Client: The target is a stress-response A/B barrel domain-containing protein from Bacteroidota: MKMEKTRNFSHSVLFWLKEPEDVVIRQKFESEAKKLIASSQYAHFSHFGTPAGTDRAVVDNSYTYSMIVTFESVDDHDKYQVEPAHVHFIEQCKELWSKVTIYDVLSL

The starting binder is a nanobody: QVQLVESGGGMVQPGGSLRLSCAASGFISEDDFMSWVRRAPGKGPEWVSVILLRSGATSYADSVEGRFTISRDNAKNTLYLQMNSLKPEDTALYYCARHRDPYGDHFTYWGQGTQVTVSS

The two are predicted to dock like this:
């Protein structure tokens, strides 16, 4: 009998800020996002940044920030979503963005 | 549509316990989050605790961790908050809430709240 493979989970979030040129707002968002990543006990890997600005037609550079977080399982992603660090991030930052797009992916 | 009705509040001495209930009616999805939020006199809303219904994962604000326990009875469609070792600073109007999406525009529903008063 074969063991069922646990599928890793990637959580990719693109943020469009309401005022993407406001330095104070950008500093607050960056500070809170880094705090979330540093505080989470379930995040396996993370990558947080801004558009690289590569200029091919298929590249979407319209977002302000990208946060990618991986988890070893769906269960770890569920735990991440309820962590105090995550609740705090949402409370501090939700009024800063106008749009969020999320791509949740299970490994093959 | 969802309706939420909180109950179980009251007056209690410091060190006492209360259990709040939130009876939910209408459609609740396994993907929903349910939470307790409180509003103390003269202060804005403060998150207390949250549960993700699909997995049963929970968490608590630092101010209540170890004293409060969130739980749900799926059969009765009821959310609970067990509050132990109550302090005067826990005095507040307690709301339960249902959230679908913490990041964006959401179908967030709130109850009317139940008052908890902790005084000697």
């Amino acid at each position: 009998m074969k063991m069922e493979k646990t599928r890793n989970f990637s959580h990719s979030v693109l943020f469009w800020l309401k005022e993407p040129e406001d330095v104070v707002i950008r500093q607050k968002f960056e500070s809170e996002a880094k705090k979330l990543i540093a505080s989470s006990q379930y995040a396996h890997f993370s990558h947080f940044g801004t558009p690289a600005g590569t200029d091919r037609a298929v590249v979407d550079n319209s977002y302000t920030y990208s946060m990618i977080v991986t988890f070893e399982s769906v269960d770890d992603h569920d735990k991440y979503q309820v962590e105090p660090a995550h609740v705090h991030f949402i409370e501090q930052c939700k009024e800063l963005w106008s749009k969020v797009t999320i791509y949740d992916v299970l490994s093959l | 549509q969802v309706q939420l009705v909180e109950s179980g509040g009251g007056m209690v001495q410091p060190g006492g316990s209360l259990r709040l209930s939130c009876a939910a009616s209408g459609f609740i999805s396994e993907d929903d989050f349910m939470s307790w939020v409180r509003r103390a006199p003269g202060k804005g809303p403060e998150w207390v605790s949250v549960i993700l219904l699909r997995s049963g994962a929970t968490s608590y604000a630092d101010s209540v961790e170890g004293r409060f326990t969130i739980s749900r009875d799926n059969a009765k469609n009821t959310l609970y908050l067990q509050m132990n070792s109550l302090k005067p600073e826990d005095t507040a109007l307690y709301y339960c809430a249902r959230h679908r999406d913490p990041y964006g525009d959401h179908f967030t529903y709130w109850g009317q709240g139940t008052q908890v008063t902790v005084s000697s």

How does it sit, numbering each chain sequentially?

Consultant: The structures and outcomes here all come from computation, not measurement. The binder's CDR2 lies along the target's stretch from Asp78 to Pro84, helped by Phe33 of CDR1 and framework Trp47. From CDR3, Tyr103 reaches a largely hydrophobic pocket between the target's helices and strands. This design is our reference until a candidate beats it.

Client: The binder's Ser59, in CDR2, touches target Val82 and Pro84 and hydrogen-bonds to Val82's backbone. With Ser59Met, is binding tightened or loosened?

Consultant: Greatly loosened, by the look of the prediction. No reliable pose emerges, but methionine lacks the hydroxyl and may be too long.

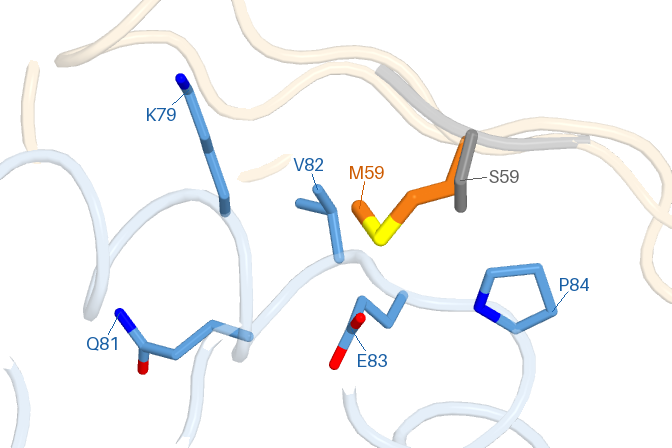
Ser59Met overlaid on the reference pose near target Val82 and Pro84, with the old side chain gray, the new orange and target residues blue. In every panel, a dashed line is a polar contact in that particular model; only those that persist from model to model count as bonds in the text.

Client: CDR2's Val50 rests against target Val82. Does Val50Phe weaken or strengthen the association?

Consultant: It is predicted to weaken it sharply. The binder's placement becomes uncertain, perhaps because the ring crowds a spot suited to valine.

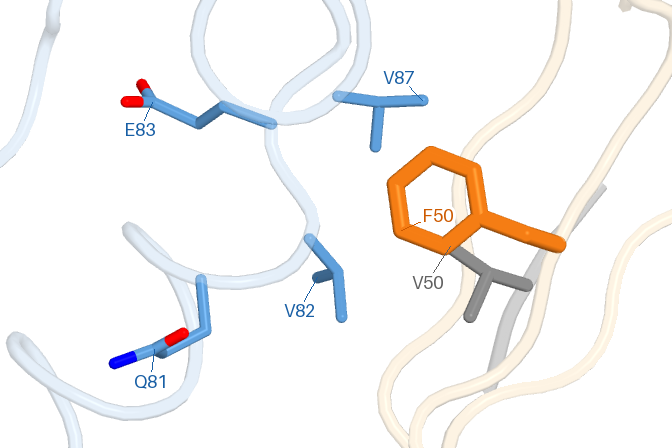
Val50Phe beside target Gln81, Val82 and Val87.

Client: The binder's Tyr103 hydrogen-bonds to target His11 and His86, and through its backbone to Trp97. It also nestles against Phe15, Ile90, Val100 and Ile102. What's the verdict on Tyr103Asn?

Consultant: Unfavorable: far weaker predicted binding, without a trustworthy pose. Asparagine is probably too short and polar for the pocket.

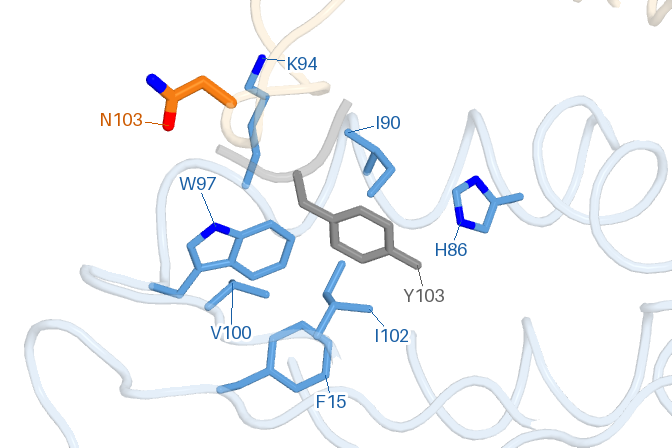
Tyr103Asn overlaid on the reference pose, with target Phe15, His86 and Trp97.

Client: True or false: Tyr103Trp, in that same pocket, would boost affinity.

Consultant: False; predicted affinity goes down, and the docking is unsettled. An aromatic ring alone seems insufficient, so tyrosine's shape or hydroxyl may matter.

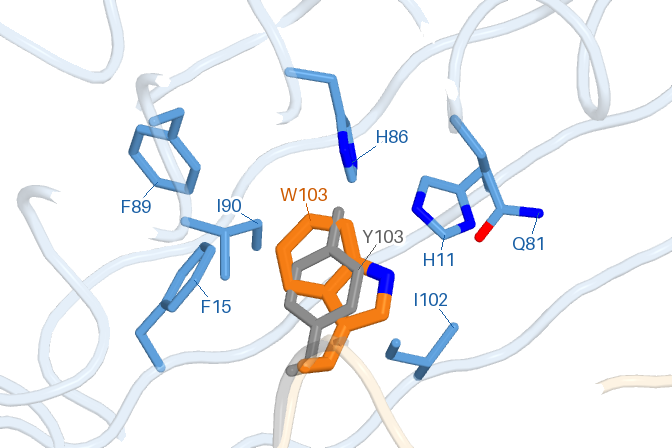
Tyr103Trp among target His11, Phe15 and His86.

Client: The binder's Phe33 leans on target Gln81 and Val82. Does Phe33Thr show enhanced affinity over the reference?

Consultant: No, greatly diminished in the prediction, with no dependable arrangement. Threonine presumably cannot cover the surface the ring does.

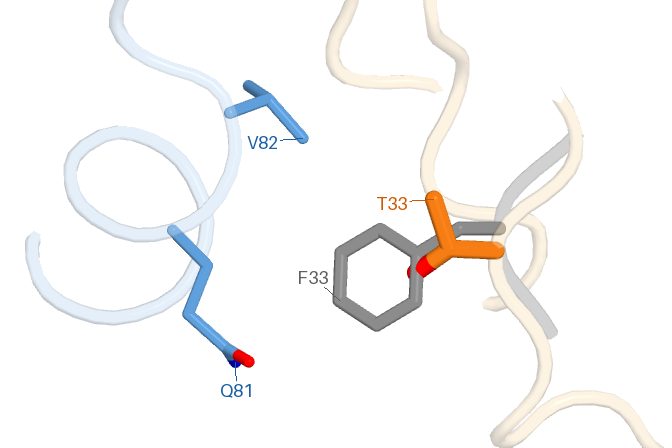
Phe33Thr beside target Gln81 and Val82.

Client: Phe33Arg with Tyr103Val changes both that contact and the pocket residue. Is binding tightened or loosened?

Consultant: Much loosened, as modelled, and no convincing complex forms. Losing both rings plausibly costs packing, though this candidate cannot separate their effects.

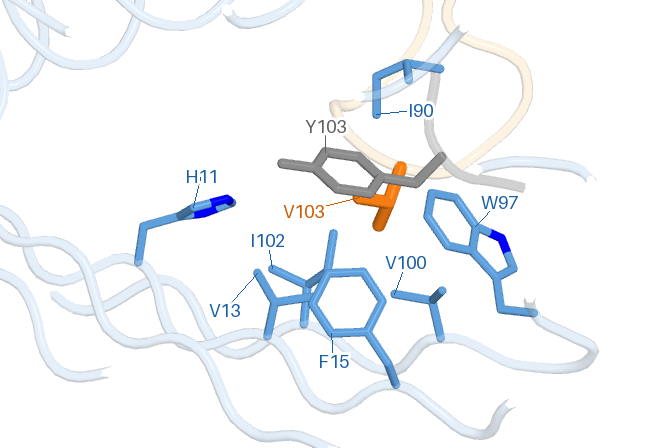
Tyr103Val among target Phe15, Ile90 and Trp97.

Client: Back at the binder's Ser59, against target Val82 and Pro84, does Ser59Leu weaken or strengthen the association?

Consultant: It weakens the predicted association severely, leaving the pose in doubt. Together with methionine, this suggests the site needs something small that can hydrogen-bond.

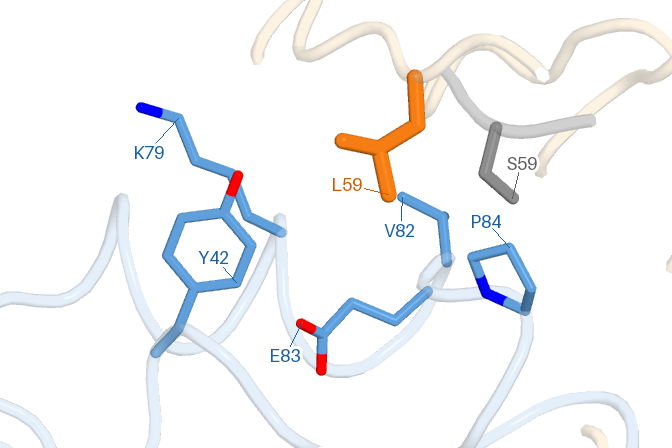
Ser59Leu near target Val82, Glu83 and Pro84.

Client: Pro102, in CDR3, just grazes target Ile90. What's the verdict on Pro102Leu?

Consultant: Favorable: stronger predicted binding, so this becomes the reference. Leucine brushes target Gln81, His86 and Ile90. Such light contacts explain little; removing proline's backbone constraint may help the loop settle.

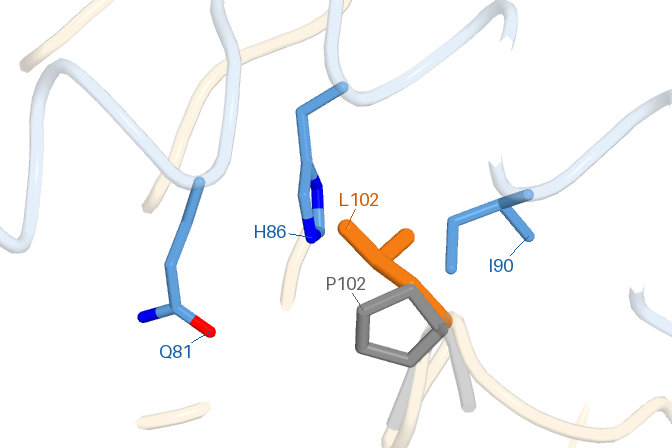
Pro102Leu beside target Gln81, His86 and Ile90.

Client: The binder's Tyr103 still fills the pocket, hydrogen-bonding to target His86. True or false: Tyr103Ser would boost affinity.

Consultant: False; computed affinity drops steeply. Serine keeps the backbone bond to target Trp97 but loses the side-chain contacts, the likely cause. The binder's Ser59 also shifts its packing from target Pro84 to Val82.

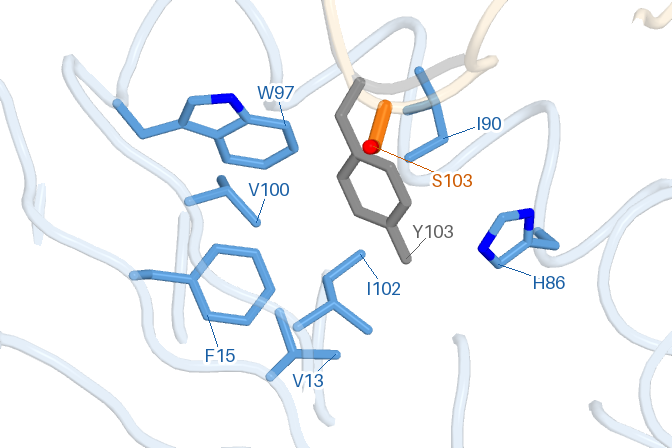
Tyr103Ser with target Phe15, His86 and Trp97.

Client: CDR2's Leu52 lies against target Asp78. Does Leu52Lys show enhanced affinity over the reference?

Consultant: No, predicted affinity is diminished. Lysine still touches Asp78 but forms no salt bridge, so it may be partly burying a charge without compensation.

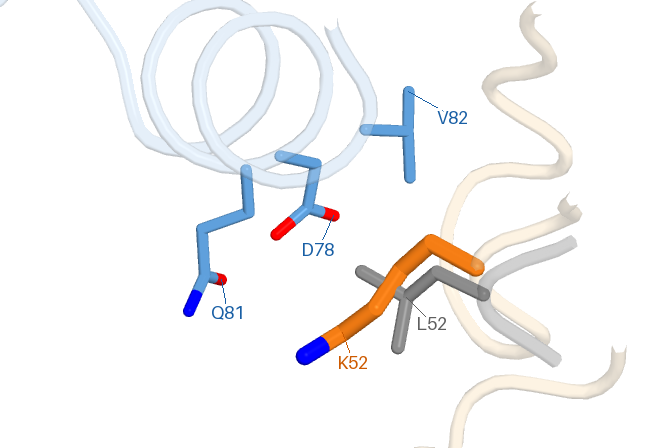
Leu52Lys near target Asp78, Gln81 and Val82.

Client: CDR2's Thr58 only skims target Val82. With Thr58Asn, is binding tightened or loosened?

Consultant: Greatly tightened, going by the prediction, and the replacement joins the reference. Asparagine touches Val82 just as lightly, so the contacts don't explain the gain.

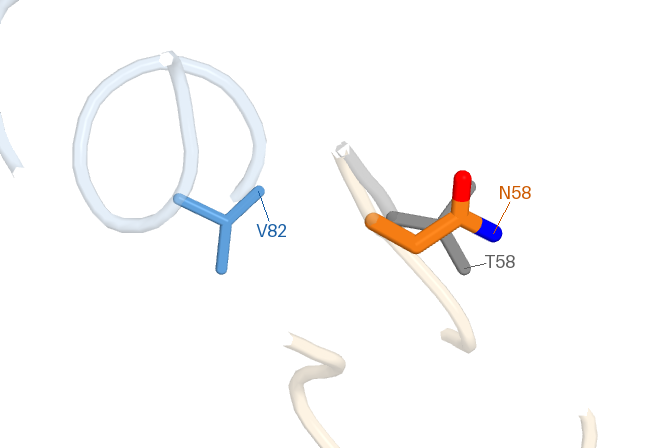
Thr58Asn beside target Val82.

Client: Asp31, in CDR1, has no lasting contact with the target. Does Asp31Asn weaken or strengthen the association?

Consultant: It does neither, as computed, so the reference stands. Asparagine finds no regular partner either, suggesting this charge matters little.

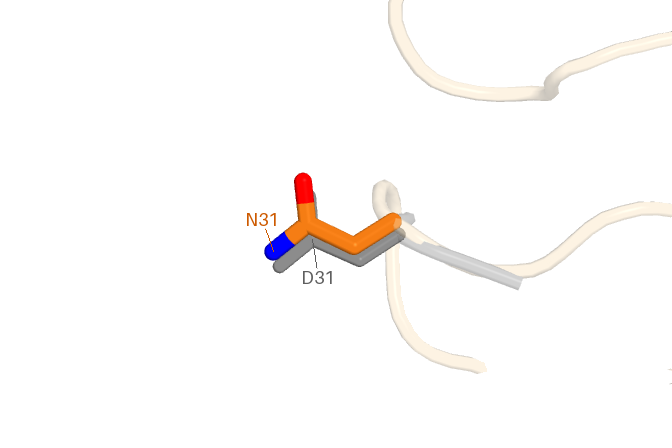
Asp31Asn, with no target residue close enough to draw.

Client: The binder's Leu52 and Ser55 both touch target Asp78, the serine with a hydrogen bond. What's the verdict on Leu52Arg plus Ser55Glu?

Consultant: Unfavorable: much weaker modelled binding. Arginine gains a salt bridge to Asp78, but glutamate loses the hydrogen bond and brings a like charge close. The binder's Ala57 also loses target Asp78 and Lys79, and its Tyr103 loses Val100. Repulsion and crowding are plausible, but neither replacement is isolated.

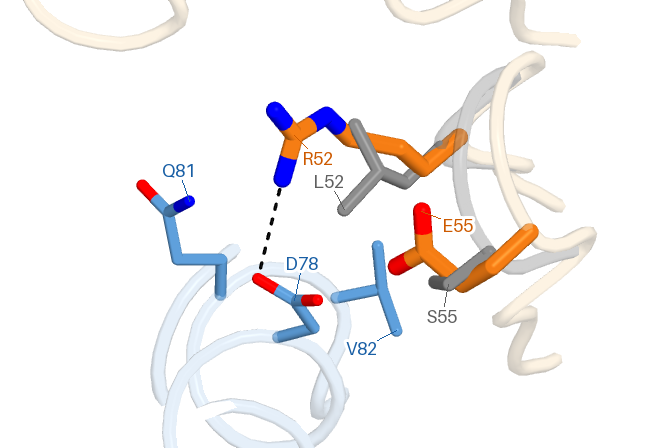
Leu52Arg and Ser55Glu near target Asp78, Gln81 and Val82.

Client: Ser55Ala with Tyr103Gln alters that same partner of target Asp78 along with the pocket residue. True or false: the pair would boost affinity.

Consultant: False; expected affinity goes down. Alanine touches Asp78 without hydrogen-bonding. Glutamine keeps target Ile90 and Trp97, including the backbone bond, but loses the histidine bonds and the remaining packing. Either replacement could contribute.

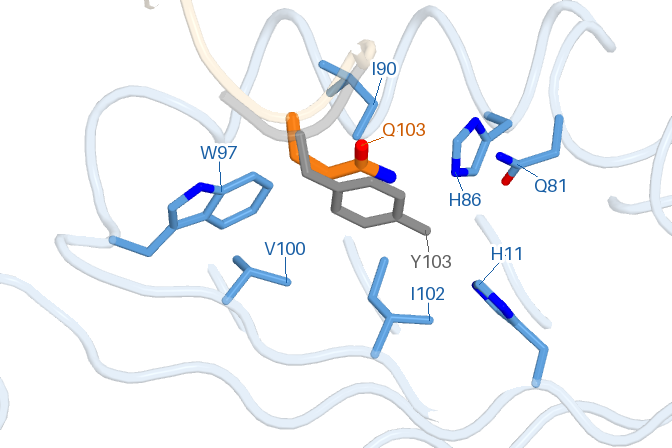
Tyr103Gln among target His86, Ile90 and Trp97.

Client: CDR3's His106 and Phe107 make no consistent target contact. Does His106Glu with Phe107Gly show enhanced affinity over the reference?

Consultant: Yes, predicted affinity is enhanced, and both are carried forward. Neither new residue engages the target steadily, so the effect may be indirect, and neither can take sole credit.

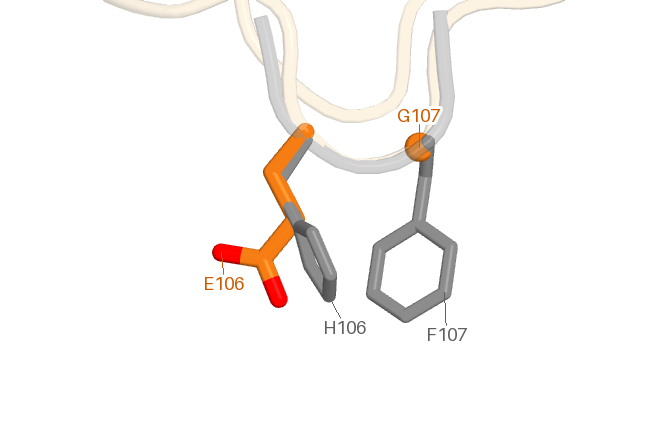
His106Glu and Phe107Gly, with no target residue near enough to show.

Client: The binder's Phe33 still covers target Gln81 and Val82. With Phe33His, is binding tightened or loosened?

Consultant: Loosened, the prediction suggests. Histidine only grazes those residues; its smaller, more polar ring probably packs less well.

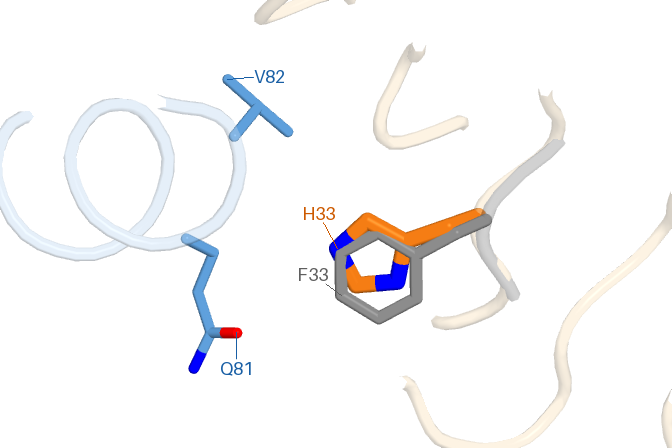
Phe33His beside target Gln81 and Val82.

Client: CDR3's Asp105 forms a salt bridge with target Lys94 but sits near the like-charged Glu95. Does Asp105Gln weaken or strengthen the association?

Consultant: Neither, as modelled, so aspartate stays. Glutamine instead meets target Lys99 and Val100, hydrogen-bonding to the latter's backbone, while the binder's Leu102 settles against target Gln81. The gains and losses may cancel.

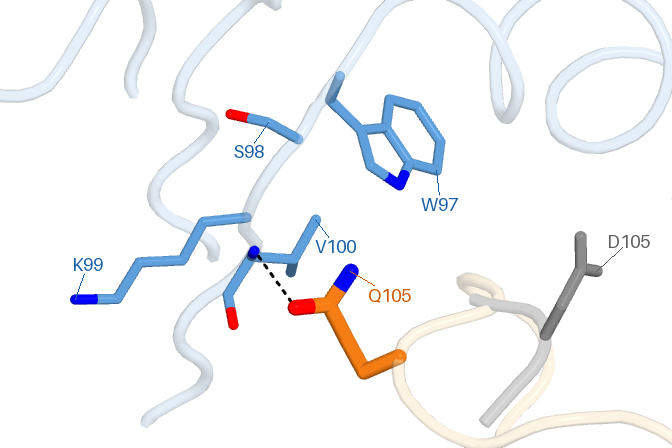
Asp105Gln near target Lys99 and Val100, with the reference binder overlaid on the new pose.

Client: Which design comes out best overall?

Consultant: The one carrying Thr58Asn, Pro102Leu, His106Glu and Phe107Gly: QVQLVESGGGMVQPGGSLRLSCAASGFISEDDFMSWVRRAPGKGPEWVSVILLRSGANSYADSVEGRFTISRDNAKNTLYLQMNSLKPEDTALYYCARHRDLYGDEGTYWGQGTQVTVSS

It is predicted to bind far better than the start, with a confidently modelled interface.

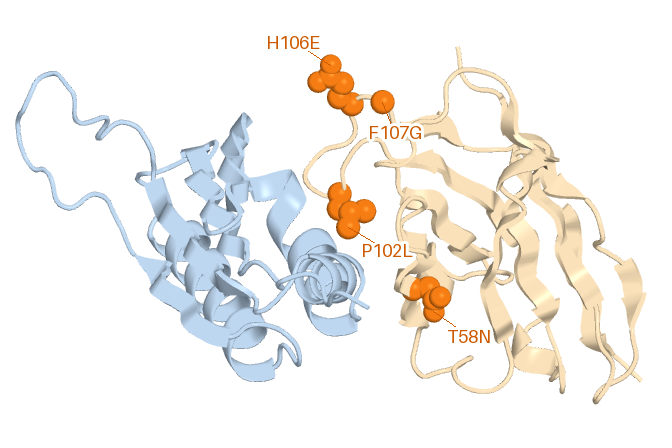
The whole final complex, target pale blue and binder pale orange, with side chains that differ from the start as orange spheres.

Client: So what does this target want from a binder?

Consultant: The predictions favor tyrosine at binder position 103, filling the pocket and hydrogen-bonding to target His11 and His86. Around target Val82, they favor phenylalanine at binder position 33, compact valine at 50 and small, hydrogen-bonding serine at 59. Target Asp78 is met by the binder's Leu52, Ser55 and salt-bridging Arg54, with Ala57 alongside, while its Trp47 covers target Pro84 and Val87. No candidate varies Trp47, Arg54 or Ala57.

The predicted gains come at binder positions with little or no direct contact: asparagine at 58, leucine at 102, and glutamate with glycine at 106 and 107. Positions 31 and 105 tolerate the amides tried. The predictions argue against bulk at 50 or 59, lysine at 52, arginine at 52 paired with glutamate at 55, and giving up Phe33 or Tyr103, even for the other rings tried.